# Antibody variants against FAD assembly factor SdhE

The target is FAD assembly factor SdhE from Alphaproteobacteria: MTSEKLSNRARRLIYQASYTGMKETDLLLGHFAKVHLPDLNDNELDDFEALLKVGDPIIYAWVMEKEPVPMHYNTRVFQLIKKFKKI

The starting antibody Fv, numbered sequentially along its heavy (H:) and light (L:) chains, with prefixes reserved for binder residues: VH: QVKLVESGGGVVQPGRSLRLSCEASGFTFDEFSMHWVRQAPGKGLEWVAVIFFDGDEKYYADSVKGRFTISRDNSKNTVFMQMDSLRAEDTAVYYCHRRGGDSGDLFDYWGQGTLVTVSS VL: DIQMTQSPSTLSASVGDRVTITCRASQSIVDSLAWYQQKAGKAPKLLIYKASNLQSGVPSRFSGSGSETDFTLTISSLQPDDVATYYCQQVFGITRTFGQGTKVEIK

Folding the sequences together gives this model.
């Protein structure tokens, strides 16, 4: 993925994170994406995109520690999001 | 080659206003959030403000909130800071700062700064 | 805001000494910490990003460590060119607060 494609990808992912349908999750993921996505490498962007595909109710349950996050999704990106919610 | 050039600094009396500009070149400007960072003479670095890449979200340090306004014009590759109700403690070199990577590495760019002196 | 507490304020050491500077965040920032070097009259220069990653062109005698709240910048063998003020900065939150700075001098 080129630098221009990554930038366009980051813009699309920021939009997707901001308009996922649940207000609390949209605010968290949207603000996280605006702050952090510019600094993520390709593997970390892959991890964020995979997380978005899981769906807001499931992400919310993991972030709020109502359910344990599976190992596959327990990435650096997920840990950043979990700590970001305390801001 | 990435270049950030600040301008608009000067000597002003307390209560007056100044407008700072930072012209950017060498990168896709509308993909990056832009920051202002200041440093009072003989003091440490203080983060002042950010404007996000789309121009919609802006955040400020408590020390300047309500007095400073950051803005950007993506068609001119320029970020601005309107500084109103200036105080002696606003005396500093003001840096324009871009942070973020193009290829997964973090690239960090600063301007040379513009001096603002607020004194009677 | 996330407060960054840096120590010491001033450090005096001999050429060749190992120098250690610490930075503590008021809450977890995971690894979202940068270290900067600033020489008199110049803009800051990035040394370390993501707590431990050396920026391109920075000498290998610089290293960073730590996570969550406690971070360390180490200069393994102090050189005259390393006389500067060093700052940590959290880049985790929306605001990007700095530590107070550490001035490093040669004895």
């Amino acid at each position: 993925m080129t630098s221009e494609k990554l930038s366009n990808r980051a813009r699309r992912l920021i939009y997707q994170a901001s308009y996922t349908g649940m207000k609390e999750t949209d605010l968290l993921l949207g603000h996280f994406a605006k702050v952090h996505l510019p600094d993520l490498n390709d593997n970390e962007l892959d991890d964020f995109e995979a997380l978005l595909k899981v769906g807001d109710p499931i992400i919310y349950a993991w972030v709020m520690e109502k359910e344990p996050v599976p190992m596959h999704y327990n990435t650096r990106v997920f840990q950043l999001i979990k700590k970001f919610k305390k801001i | 080659q990435v270049k950030l050039v600040e301008s608009g600094g000067g000597v002003v009396q307390p209560g007056r206003s100044l407008r700072l500009s930072c012209e950017a070149s060498g990168f896709t400007f509308d993909e990056f959030s832009m920051h202002w960072v200041r440093q009072a003479p003989g003091k440490g670095l203080e983060w002042v403000a950010v404007i996000f890449f789309d121009g919609d979200e802006k955040y400020y340090a408590d020390s300047v909130k309500g007095r400073f306004t950051i803005s950007r014009d993506n068609s001119k590759n320029t970020v601005f800071m309107q500084m109103d109700s200036l105080r002696a403690e606003d005396t500093a070199v003001y840096y324009c700062h871009r942070r973020g990577g193009d290829s997964g590495d973090l690239f960090d760019y600063w301007g040379q700064g513009t001096l603002v002196t607020v004194s009677s | 805001d996330i407060q960054m507490t840096q120590s010491p304020s001033t450090l005096s050491a001999s050429v060749g000494d190992r120098v250690t500077i610490t930075c503590r965040a008021s809450q977890s920032i995971v690894d979202s910490l940068a270290w900067y070097q600033q020489k008199a009259g110049k803009a800051p220069k990035l040394l370390i990003y993501k707590a431990s990653n050396l920026q391109s062109g920075v000498p290998s005698r610089f290293s960073g460590s730590g996570s969550e709240t406690d971070f360390t910048l180490t200069i393994s063998s102090l050189q005259p060119d390393d006389v500067a003020t060093y700052y940590c900065q959290q880049v985790f939150g929306i605001t990007r607060t700095f530590g107070q700075g550490t001035k490093v001098e040669i004895k």

All structures and outcomes here are computed predictions, not laboratory measurements.

## Around the target's Lys34 to Glu44

Does lysine in place of L:Arg96, which grazes the target's Val35, improve the fit?

Result: No, predicted binding worsens, and no reliable pose emerges. Both side chains are positive, so arginine's shape may matter, though its faint contact explains little.

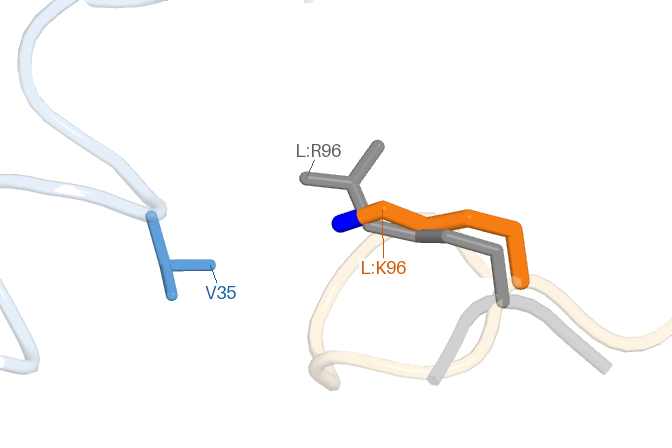
Lysine in place of L:Arg96 near Val35, with the old side chain gray, the new orange and target residues blue. Here and below, any dashes link polar atoms that lie close in one sampled model; the discussion ignores those that don't recur across predictions.

H:Phe53 rests on Ile14 and Lys34, and H:Gly104 brushes Asn41. With tyrosine and glutamate in their respective places, does the binder hold on differently?

Result: Yes, it is predicted to lose hold. The pose is too uncertain to interpret, and neither change can be singled out.

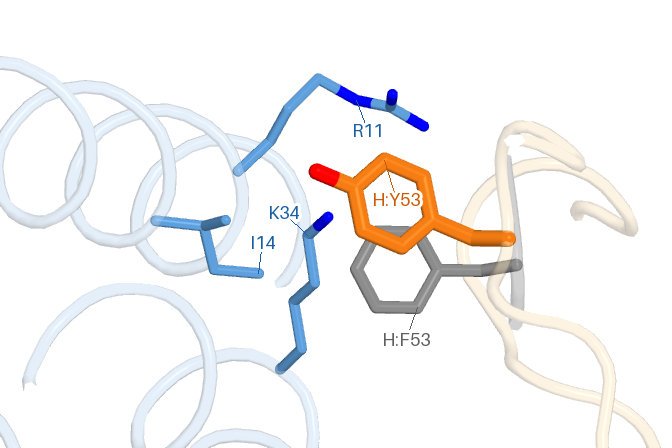
Tyrosine in place of H:Phe53, with Arg11, Ile14 and Lys34.

Is the binder improved by arginine in place of L:Lys50, which forms a salt bridge with Glu44 and lies against the like-charged Arg76?

Result: It appears not; the prediction hardly moves. L:Ser28 gains a hydrogen bond to Lys83, but arginine probably just reproduces lysine's attraction and repulsion.

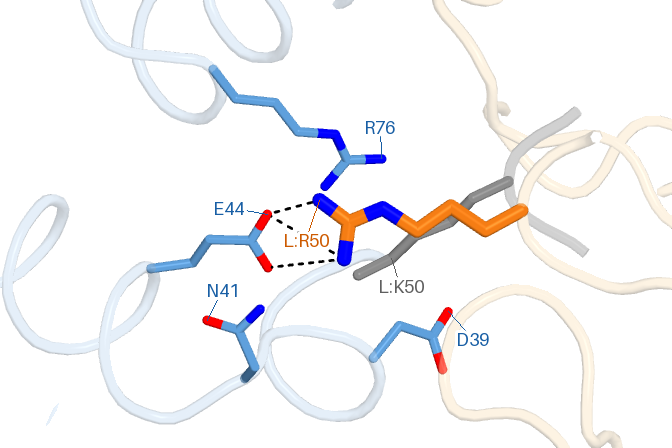
Arginine in place of L:Lys50, with Asp39, Asn41, Glu44 and Arg76.

Neither H:Ser103 nor H:Asp105 steadily touches the target. Do glycine in place of the first and serine in place of the second tighten or loosen the complex?

Result: Neither; the modelled complex fares about the same. H:Gly103 skims Leu6 and H:Leu106 meets Asp39, while H:Phe52 leaves Val35. Both changed positions seem peripheral.

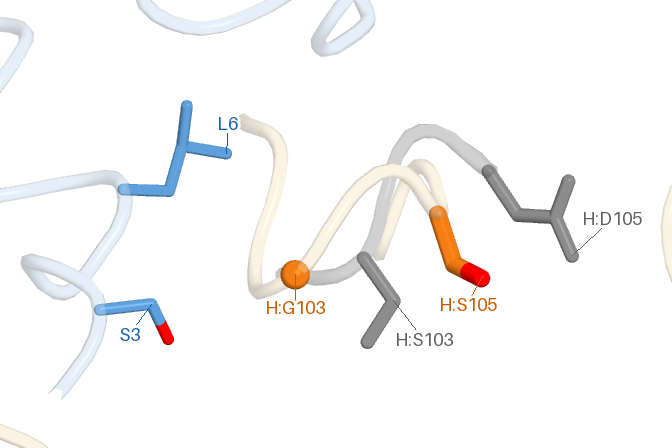
Glycine in place of H:Ser103 and serine in place of H:Asp105, with Ser3 and Leu6.

## CDR-L3 and CDR-H3

L:Phe92 nestles among His36, Leu80, Lys83, Phe84 and Ile87, its backbone hydrogen-bonded to His36. Does methionine there, with leucine in place of L:Ile94, which grazes Val35 and Phe84, improve the fit?

Result: No, predicted binding is essentially unchanged. Methionine keeps all but the His36 packing, and leucine settles against Val35 and Phe84. This largely hydrophobic patch seems to accept other nonpolar shapes.

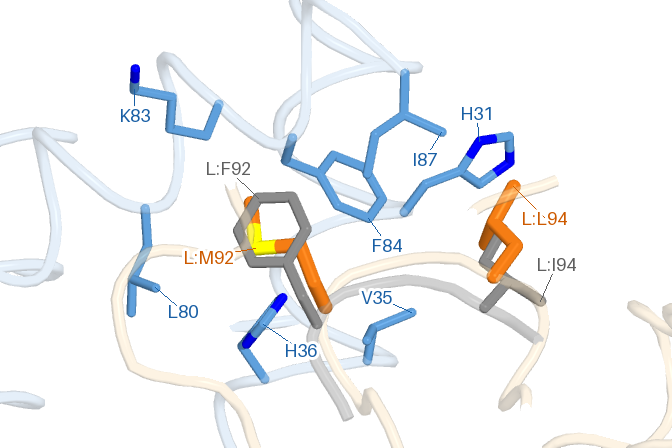
Methionine in place of L:Phe92 and leucine in place of L:Ile94, with Val35, His36, Leu80, Phe84 and nearby target residues.

With leucine in place of that same L:Phe92, and histidine in place of H:Gly101, which brushes Pro38 and Asp39, does the binder hold on differently?

Result: Yes, it is predicted to hold on better, and this variant becomes the running best. Histidine hydrogen-bonds to the backbone at Pro38 and Asp39. Leucine keeps the His36 hydrogen bond and lies against Leu80, Lys83 and Ile87. Elsewhere, L:Arg96 gains a salt bridge to Asp39 and L:Glu68 loses one to Lys83. This variant alone cannot divide the credit.

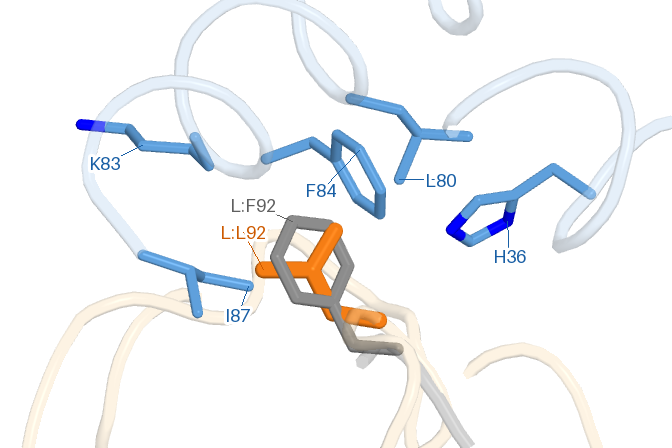
Leucine in place of L:Phe92, with His36, Leu80, Lys83, Phe84 and Ile87.

## CDR-H1, CDR-H2 and their surroundings

Is the binder improved by serine in place of H:Thr28, which has no lasting contact, plus tryptophan in place of H:Phe53, on Ile14 and Lys34?

Result: It appears not; predicted binding stays level. Serine remains free and tryptophan covers the same residues, so the larger ring seems to add little.

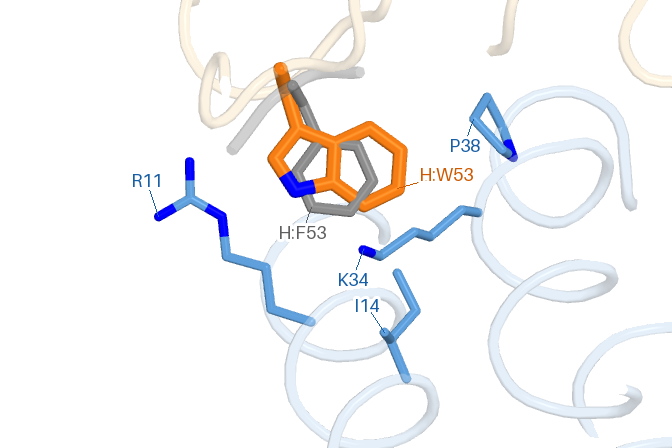
Tryptophan in place of H:Phe53, with Arg11, Ile14, Lys34 and Pro38.

H:Ser33 just reaches Lys34, and H:Asp102 has no steady partner. Do leucine and asparagine in their respective places tighten or loosen the complex?

Result: They tighten the modelled complex, and both enter the running best. Leucine skims Lys34 and Val35 and asparagine packs against Glu4, although H:Asp30 loses its salt bridge to Arg11. Removing a negative charge near Glu4 may help, as may nonpolar bulk near Val35; neither is tested alone.

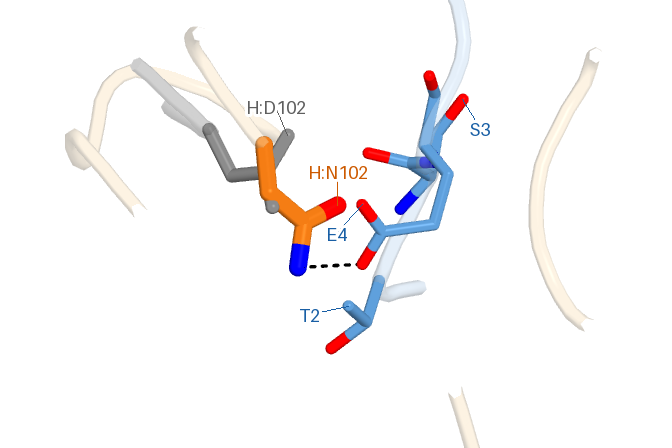
Asparagine in place of H:Asp102, with Thr2, Ser3 and Glu4.

Does tyrosine in place of H:Phe27, which leans on Glu4, improve the fit?

Result: No, predicted binding is about the same. Tyrosine makes no steady contact, suggesting that this packing contributes little.

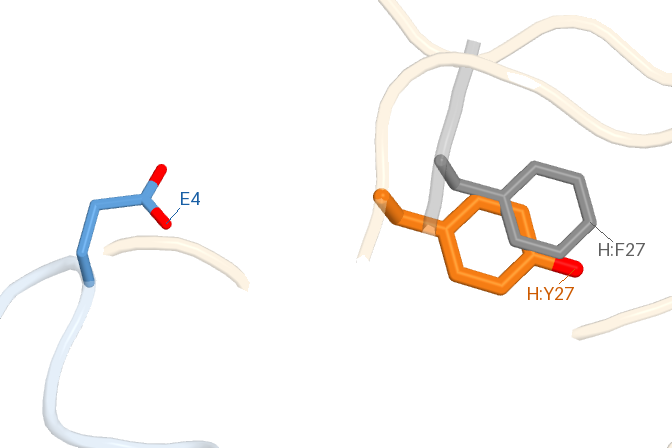
Tyrosine in place of H:Phe27, with Glu4.

With glutamine in place of H:Phe52, which lies against Lys34, does the binder hold on differently?

Result: Yes, it is predicted to lose hold. Glutamine only grazes Ile14 and Lys34, and H:His101 loses its backbone bond to Pro38, though neighbors gain some packing. A flat ring probably supports lysine's hydrocarbon stem better than a polar amide does.

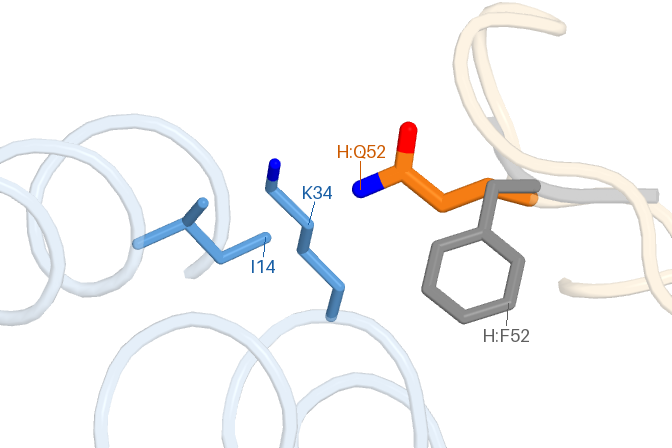
Glutamine in place of H:Phe52, with Ile14 and Lys34 and the old binder overlaid on the new pose.

## The loops facing Asp39 and Phe84

H:Arg99 forms a salt bridge with Asp39, while L:Gly93 brushes Val35, Phe84 and Ile87. Is the binder improved by phenylalanine in place of the arginine and serine in place of the glycine?

Result: It appears not; the prediction changes little. Phenylalanine only skims Asp39 and serine skims Phe84, while H:His101 loses its hydrogen bonds to Pro38 and Asp39. The contacts do not explain why these losses are tolerated.

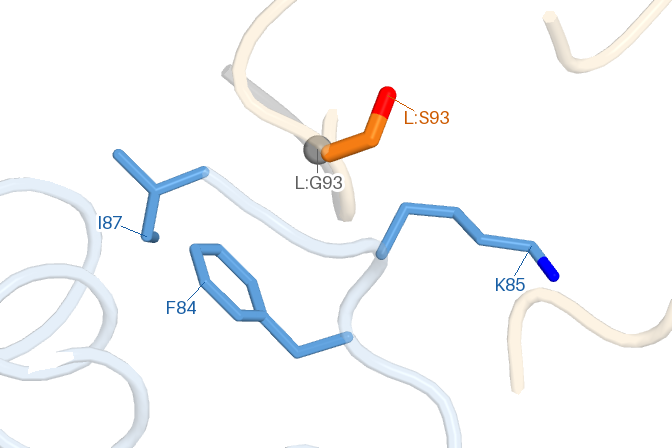
Serine in place of L:Gly93, with Phe84, Lys85 and Ile87.

H:His101 touches Pro38 through Asn41, and L:Leu92 sits among Leu80, Lys83, Phe84 and Ile87. Does restoring glycine and phenylalanine in their respective places tighten or loosen the complex?

Result: It loosens the modelled complex. Glycine only brushes Leu6 and Leu40. Phenylalanine regains packing with His36 but loses Ile87, and L:Glu68 again pairs with Lys83. Either reversal could be responsible.

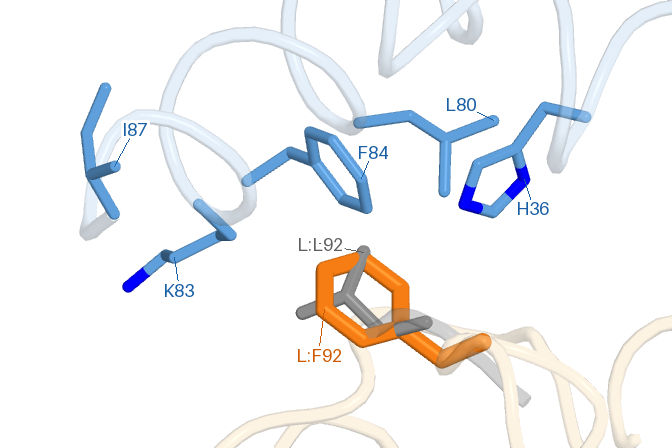
Phenylalanine in place of L:Leu92, with His36, Leu80, Lys83, Phe84 and Ile87.

Does glycine in place of H:His101 alone, along that Pro38 to Asn41 stretch, improve the fit?

Result: Yes, predicted binding improves, giving a new running best. Glycine keeps the backbone bond to Pro38, which needs no side chain. H:Thr28 gains a hydrogen bond to Glu4's backbone and L:Ile94 meets His31, perhaps because the loops settle more freely. This variant differs from the previous one only at L:92, isolating leucine as better than phenylalanine there.

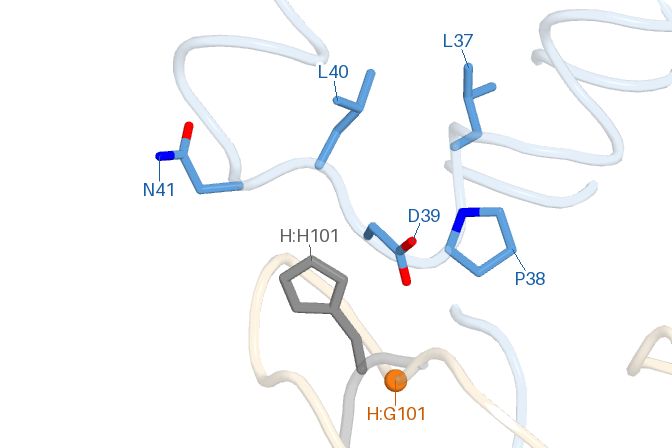
Glycine in place of H:His101, with Leu37 through Asn41.

## Around the target's Glu4, Lys34 and Lys83

H:Gly26 makes a backbone hydrogen bond with Glu4, and H:Phe52 rests on Lys34. With leucine and asparagine in their respective places, does the binder hold on differently?

Result: Yes, its predicted hold is far weaker, and the pose shifts. Leucine has no steady contact, asparagine hardly reaches Lys34, and H:Val2, H:Phe27 and H:Thr28 lose contacts with Glu4. Losing the ring may hurt, as with glutamine, and leucine may distort CDR-H1, but their shares are unknown.

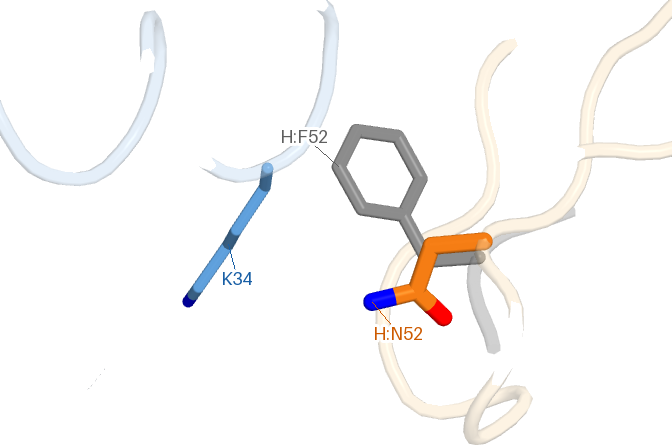
Asparagine in place of H:Phe52, with Lys34 and the old binder overlaid on the new pose.

Is the binder improved by alanine in place of L:Val91, which lightly touches His36?

Result: It appears not; predicted binding is much as before. Alanine is likewise marginal to the interface, which may explain the tolerance, although H:Leu33 leaves Val35 and H:Arg99 loses its salt bridge to Asp39.

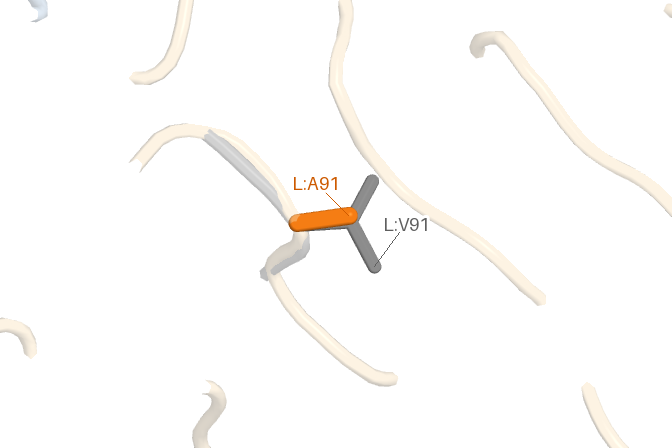
Alanine in place of L:Val91, with no target residue close enough to draw.

L:Ser28 lies against Lys83, and L:Gly93 brushes Val35, Phe84 and Ile87. Do threonine in place of the serine and lysine in place of the glycine tighten or loosen the complex?

Result: They loosen the modelled complex. Threonine keeps its contact and lysine hydrogen-bonds to the backbone of Lys83 and Lys86, but L:Ile2 and L:Leu92 lose Ile87. Since serine was tolerated at L:93, lysine's length or its charge beside other lysines is a plausible cause, though not an isolated one.

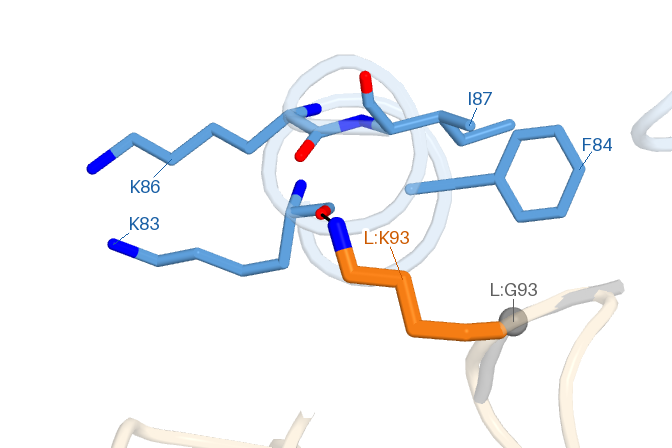
Lysine in place of L:Gly93, with Lys83, Phe84, Lys86 and Ile87.

Do tyrosines in place of H:Phe53, on Ile14 and Lys34, and H:Phe107, on Glu4, improve the fit?

Result: No, predicted binding is about unchanged. Both rings keep their packing, and H:Tyr53 adds a hydrogen bond to Lys34's backbone. Its earlier setback may therefore reflect the accompanying H:Glu104 or the different background.

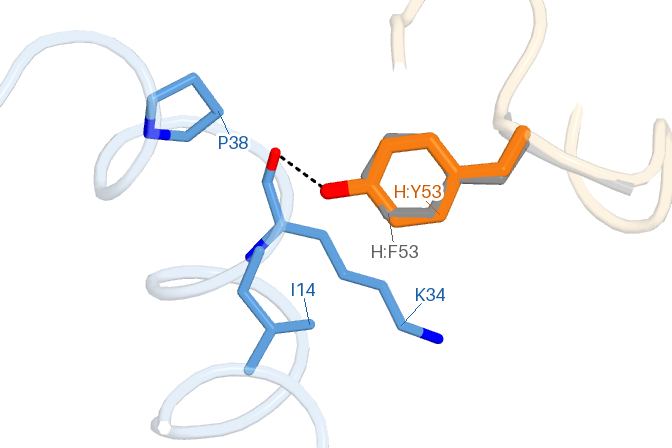
Tyrosine in place of H:Phe53, with Ile14, Lys34 and Pro38.

## The whole interface

The best design overall comes from restoring H:Gly101: VH: QVKLVESGGGVVQPGRSLRLSCEASGFTFDEFLMHWVRQAPGKGLEWVAVIFFDGDEKYYADSVKGRFTISRDNSKNTVFMQMDSLRAEDTAVYYCHRRGGNSGDLFDYWGQGTLVTVSS VL: DIQMTQSPSTLSASVGDRVTITCRASQSIVDSLAWYQQKAGKAPKLLIYKASNLQSGVPSRFSGSGSETDFTLTISSLQPDDVATYYCQQVLGITRTFGQGTKVEIK

It carries leucine in place of H:Ser33, asparagine in place of H:Asp102 and leucine in place of L:Phe92. Its predicted binding is far better than the starting design's, with moderate confidence in the interface.

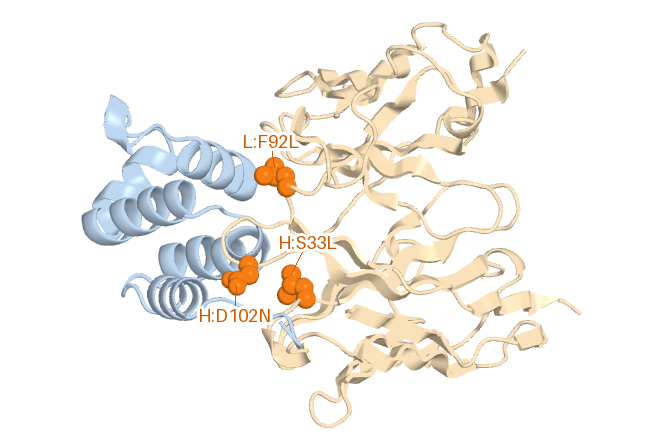
The final complex, with the target pale blue, the binder pale orange and side chains that differ from the start as orange spheres.

The predictions favor leucine at L:92, against the target's Leu80, Lys83, Phe84 and Ile87, and phenylalanine at H:52, against Lys34. Any of the aromatic rings tried at H:53 can cover Ile14. They also favor H:Leu33 beside Val35 together with neutral H:Asn102, which ends up hydrogen-bonded to the backbone of Lys5 and Ser7.

Glycines at H:26, H:101 and H:104 make backbone bonds to Glu4, Pro38 and Leu40, respectively, and small residues seem safest there. Charged partners complete the modelled interface: H:Arg98 with Glu4, H:Glu31 with Arg11, L:Asp31 with Arg76, L:Lys50 with Glu44 and the apparently dispensable H:Arg99 with Asp39.

The predictions argue against polar amides at H:52, phenylalanine at L:92 and lysine at L:96. Less certainly, because each came with another change, they disfavor leucine at H:26, glutamate at H:104 and lysine at L:93.